Designing a Nanobody Against a Diguanylate Cyclase Domain

A glutamate in the middle of a helical stretch, with three more glutamates close by along it, gives this target site its character. Beside that acidic face runs a strand edge with nonpolar side chains, so a binder here meets both charge and grease. The target is a diguanylate cyclase domain-containing protein from Priestia, and the binder is a nanobody. All structures and binding effects described here are calculated estimates, and only experiments could confirm them.

Target sequence: MLLDRESPELLAILFLDLERFKSINDTHGHHHGDVLLRRVAERLRKCIPSSDFISRHGGDEFILVLHSLKTVEEIEEMTEQIVKEMSLPFYIDGDKVLTSTSVGISLFSKECQQHIIP
Starting nanobody sequence: DVQLVESGGGLVQPGGSLRLSCAASGRTLSVYTMGWFRQAPGKAREFVVAIRRSGTTEDAVSLEGRFTISRDNAKNTVYLQINSLRPEDTAVYYCASQDRLLIGRPIKEEDFAYWGQGTLVTVSS

Numbering runs sequentially along each chain as shown. The central glutamate is target E76, and its neighbors are E73, E77 and E80; the strand includes V103, G104, I105 and L107. In the starting model, binder R53 in CDR2 forms salt bridges with E73 and E76, while L101 and I103 in CDR3 pair backbone to backbone with I105 and V103. Each design below changes the parent sequence, meaning the best design so far, and replaces it only if it comes out ahead.

1. What does the substitution L102K, in the binder's CDR3, do to the starting nanobody?
Prediction: L102K is predicted to be strongly harmful, so the parent sequence stays unchanged. L102 makes only light contact with target V103 and G104, and with K102 the model no longer settles on a dependable arrangement. A likely reason is that a charged side chain suits this nonpolar stretch of strand poorly.

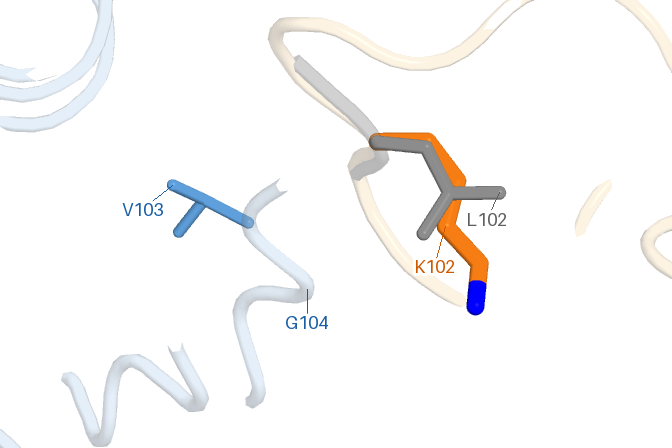
L102K, with the old side chain in gray, the new one in orange and target residues V103 and G104 in blue. Dashes in these pictures mark polar contacts in a single prediction; the text goes by what most predictions agree on, which may be fewer bonds.

2. How does the substitution L101V, one position earlier in CDR3, fare?
Prediction: this design falls far behind in the prediction, and the parent sequence is kept. L101 packs against target I105 and shares a backbone-to-backbone hydrogen bond with it. V101 is still nonpolar but shorter, so it may fill the space less well; its own contacts cannot be read with confidence.

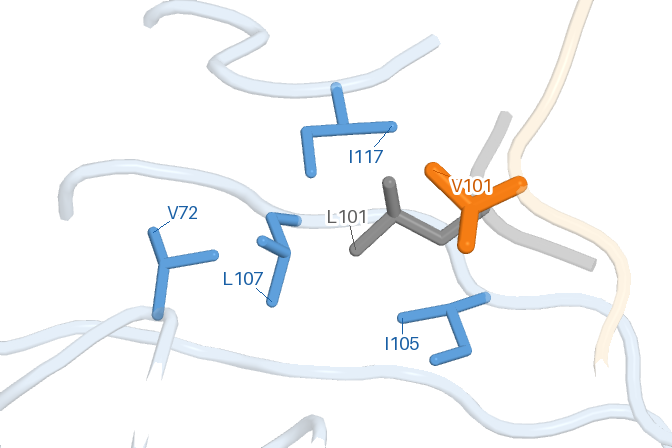
L101V, shown with target residues V72, I105, L107 and I117.

3. Can CDR3 take the substitution G104E?
Prediction: G104E is expected to reduce affinity greatly, and it is not carried forward. G104 lies lightly against target V83, T101 and S102. Glutamate puts a large, charged side chain where there was none, which probably crowds a close approach. No trustworthy interface emerges to show where E104 would go.

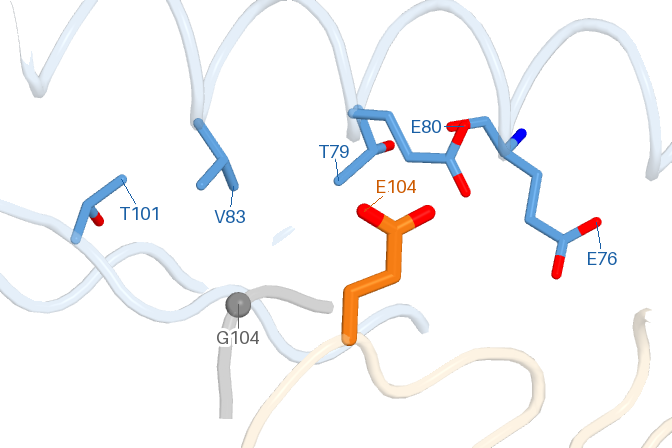
G104E, laid onto the earlier design's pose, with target residues E76, T79, E80, V83 and T101.

4. What follows from the substitution R53W in CDR2?
Prediction: R53W is predicted to be severely damaging, so R53 remains. That arginine packs on target V72 and forms salt bridges with E73 and E76. Tryptophan is large enough to pack but carries no positive charge to answer the two glutamates, a plausible cause of the loss. The model gives no clear placement for W53.

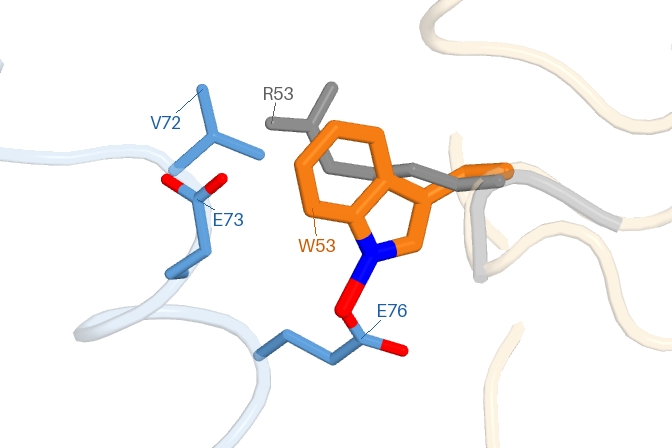
R53W, shown with target residues V72, E73 and E76.

5. What does the substitution R100L change near the start of CDR3's contact region?
Prediction: R100L is predicted to be harmless, with no real difference from the parent sequence, which is retained. R100 packs on target G104; L100 packs on S106 instead, while binder Y32 loses its packing on I117. The arginine's charge has no acidic partner among its modelled contacts, which may be why it can be spared.

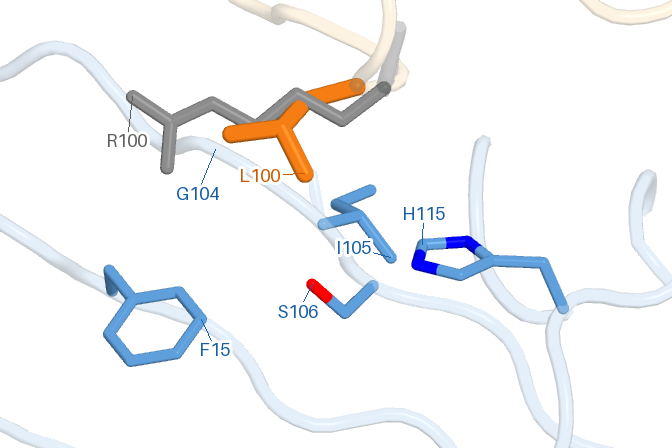
R100L, shown with target residues F15, G104, I105, S106 and H115.

6. How does the design with the substitution I103A in CDR3 compare?
Prediction: it scores far below the parent sequence, which stands. I103 packs on target T79, E80 and V83, and its backbone pairs with that of V103. Alanine keeps the nonpolar character but gives up most of the side chain, so lost packing is the likely explanation. The predicted interface is too uncertain to confirm it.

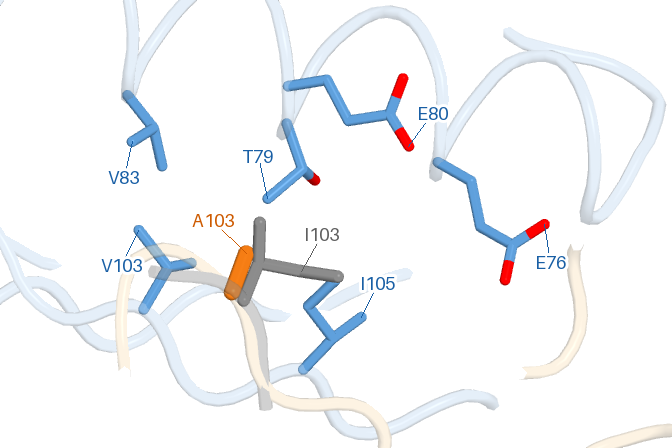
I103A, shown with target residues E76, T79, E80, V83, V103 and I105.

7. What if CDR2 carries the substitution R53G?
Prediction: R53G comes out far behind in the prediction and is left out. Glycine has no side chain to pack on target V72 or to form salt bridges with E73 and E76. Like R53W, it removes the positive charge, and the shared result suggests that the charge matters here. Again, no firm pose is available for the variant.

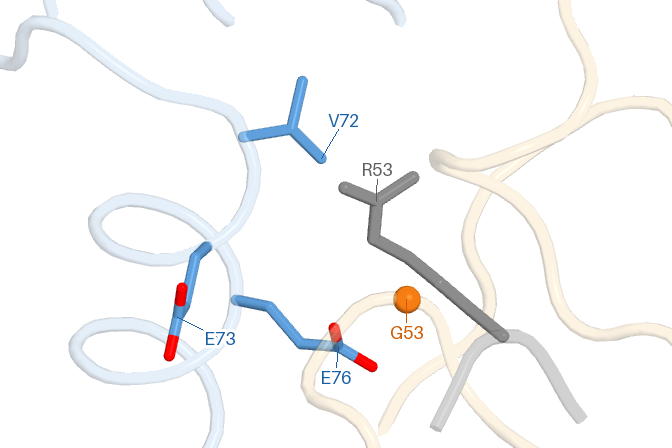
R53G, shown with target residues V72, E73 and E76.

8. What does the substitution G26D, at the edge of CDR1, do?
Prediction: G26D is predicted to be helpful, a plain gain, and it joins the parent sequence. G26 only brushes target P118, and D26 has no lasting contact with the target at all. Elsewhere, R53 now also packs on E73. The contacts do not show how D26 would bring this about, so the cause stays open.

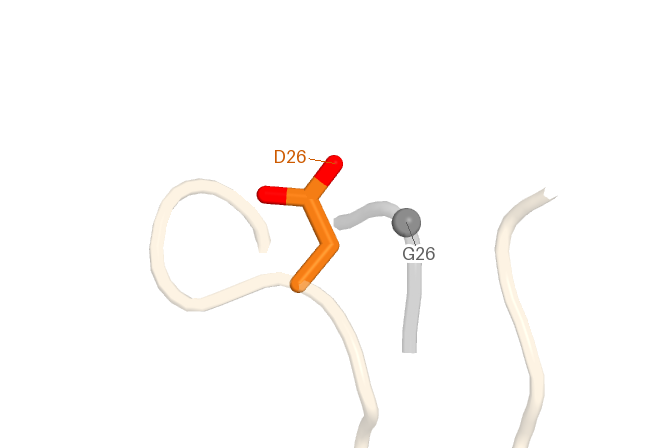
G26D, with no target residue close enough to be drawn.

9. With D26 in place, how does the substitution L101M in CDR3 perform?
Prediction: L101M is predicted to be tolerated, level with the parent sequence, which keeps L101. The backbone pairing with target I105 remains, as does the packing on it, and M101 also packs on V72 and E76. Methionine is long and nonpolar, which fits its acceptance here, yet the added contacts bring no predicted gain.

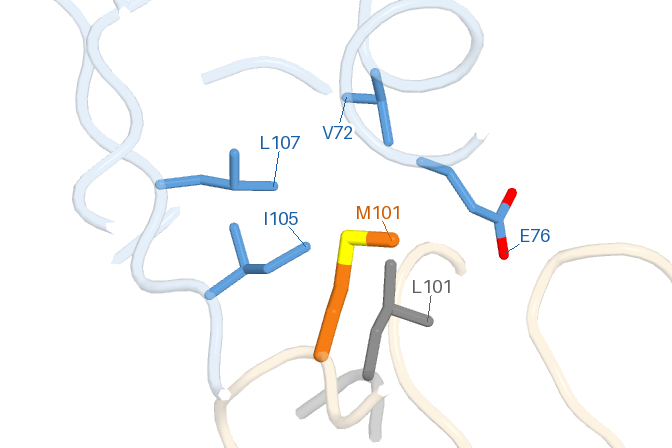
L101M, shown with target residues V72, E76, I105 and L107.

10. Can the substitution I103L stand in for isoleucine in CDR3?
Prediction: I103L is expected to reduce affinity by a large margin, and I103 stays. Isoleucine packs on target T79, E80 and V83 and pairs through its backbone with V103. Leucine is equally nonpolar and the same size but branches differently, so shape probably counts as well as bulk. The model cannot place L103 reliably.

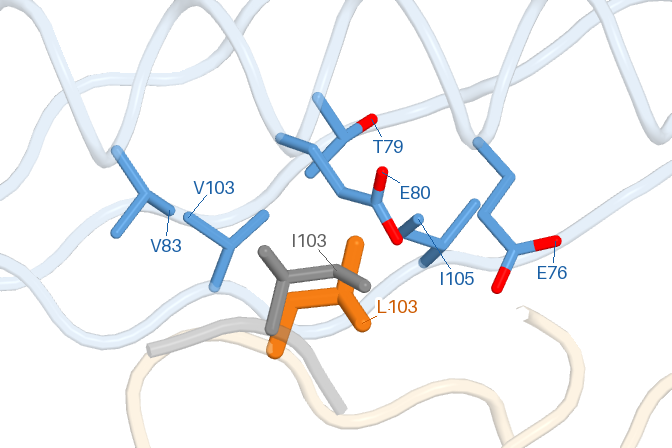
I103L, shown with target residues E76, T79, E80, V83, V103 and I105.

11. What does the substitution L101I do at the neighboring contact?
Prediction: L101I is predicted to be advantageous, clearly ahead, and it enters the parent sequence alongside D26. I101 keeps the packing and backbone pairing with target I105 and adds packing on E76, where R53 now packs too. Isoleucine is longer than the valine of L101V, so it may combine a suitable shape with enough reach.

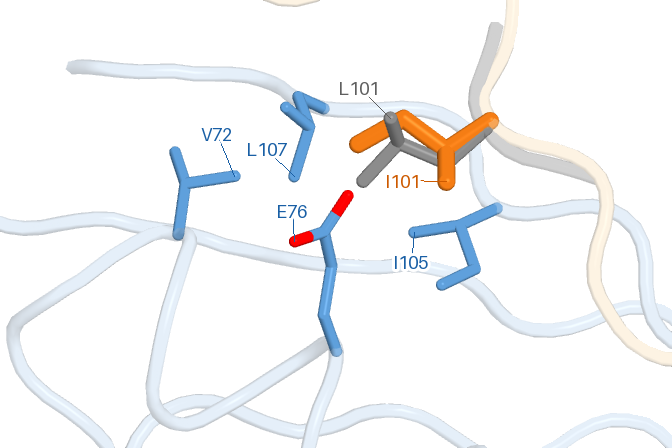
L101I, shown with target residues V72, E76, I105 and L107.

12. What happens with the substitution L29S in CDR1?
Prediction: this design scores above the parent sequence by a plain margin, and S29 is carried forward with D26 and I101. Neither L29 nor S29 has a steady target contact, but the whole pose shifts. Y32 gains packing on target V72, and R52 on E76 and E80. In exchange, R53 loses its packing and salt bridge with E76, and I103 its packing on V83. Why serine favors this shift is not evident from the contacts.

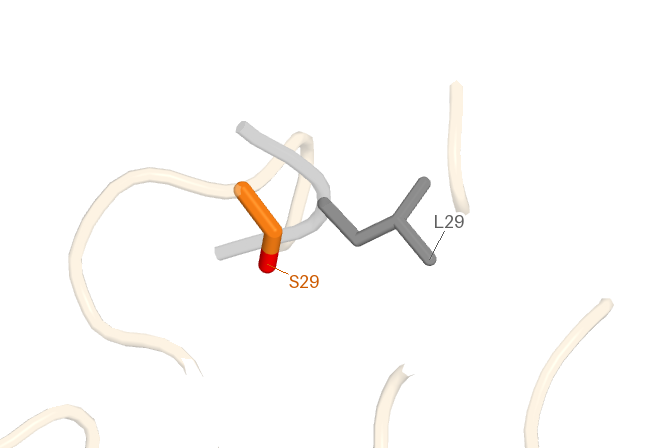
L29S, with no target residue close enough to be drawn.

13. In this shifted pose, what does the substitution Y32N do in CDR1?
Prediction: Y32N is predicted to be highly damaging, and Y32 is kept. The tyrosine packs on target V72 and L107, while N32 has no steady contact. Asparagine is smaller, polar and not aromatic, so it is probably a poor match for this nonpolar patch. R52 also loses packing on E80, and R53 loses its packing on E73 and its backbone hydrogen bond to E76. New packing by I103 on I105 and R105 on S102 does not make up for this.

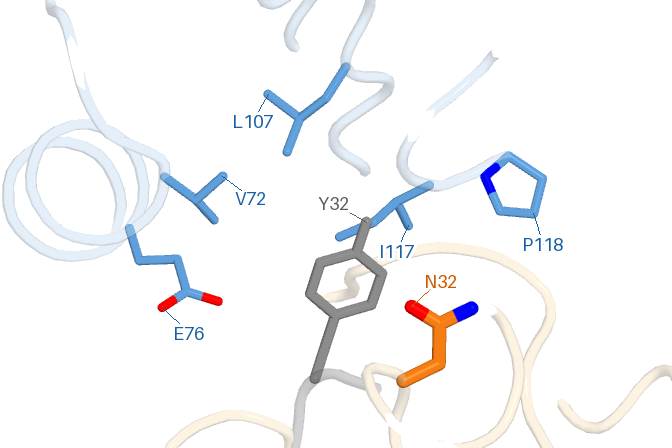
Y32N, shown with target residues V72, E76, L107, I117 and P118.

14. Does the substitution T56H in CDR2 matter?
Prediction: T56H is predicted to be neutral, about equal to the parent sequence, which keeps T56. Threonine both packs on target E80 and hydrogen-bonds to it. H56 keeps only the packing. The larger histidine may offset the lost hydrogen bond with its extra surface, though the contacts do not prove it.

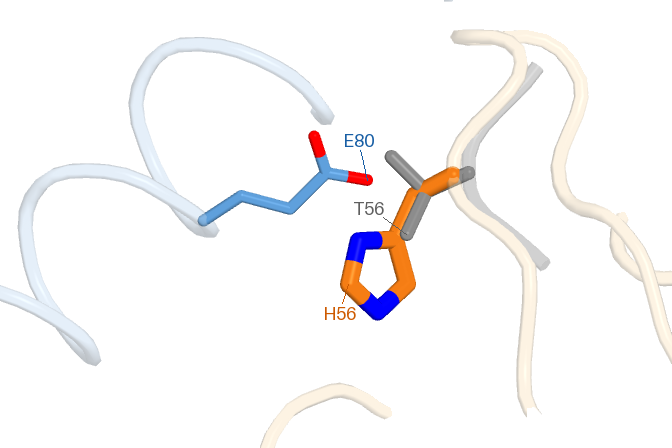
T56H, shown with target residue E80.

15. How does the substitution G104R compare, at the CDR3 glycine seen earlier?
Prediction: G104R falls far below the parent sequence, which is unchanged. R104 packs on target E19 and S102 and forms a salt bridge with E19, and S54 and I103 pick up some packing. However, R52 loses packing on E76, and both S54 and T56 lose hydrogen bonds to E80. As with G104E, a bulky side chain probably disturbs the fit, and here even a new salt bridge does not compensate.

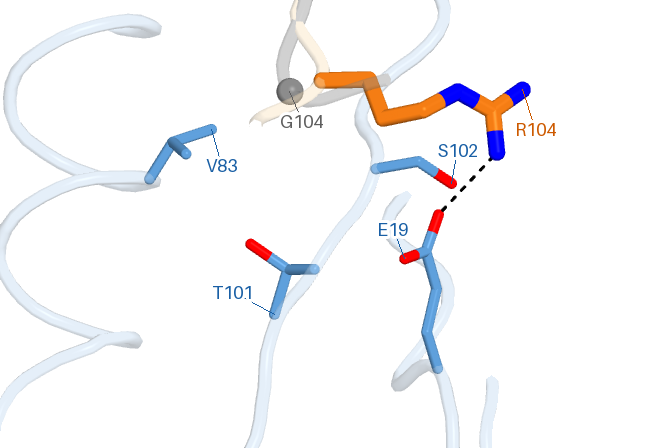
G104R, shown with target residues E19, V83, T101 and S102.

The best design overall carries G26D, L101I and L29S, and is predicted to be far ahead of the starting nanobody.

Final nanobody sequence: DVQLVESGGGLVQPGGSLRLSCAASDRTSSVYTMGWFRQAPGKAREFVVAIRRSGTTEDAVSLEGRFTISRDNAKNTVYLQINSLRPEDTAVYYCASQDRILIGRPIKEEDFAYWGQGTLVTVSS

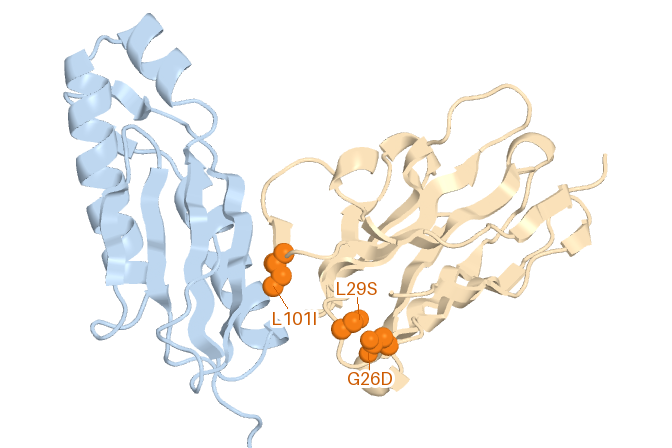
The whole final complex, target in pale blue and binder in pale orange, with the side chains that differ from the start as orange spheres.

What does this target want from a binder? The predictions favor positive charge facing the acidic helix. R53 packs on V72 and forms a salt bridge with E73, and neither tryptophan nor glycine can replace it. In the final model R52 forms a salt bridge with E80, while S54, T56 and framework N73 add hydrogen bonds to the glutamates; of these four, only T56 is tested, and histidine is tolerated there.

Against the strand, the predictions favor nonpolar side chains of the right shape. Position 101 does best with isoleucine, accepts leucine or methionine, and suffers with valine. Position 103 wants isoleucine, not alanine or leucine. Y32 should keep its broad aromatic surface over V72 and L107, at least in preference to asparagine. Position 100 is more forgiving, since arginine and leucine come out level.

The designs to avoid put lysine at position 102, or a large charged residue at G104, whichever its sign. Finally, D26 and S29 are each predicted to help without touching the target steadily, so positions beside the interface deserve testing too, even when the contacts cannot say why they matter.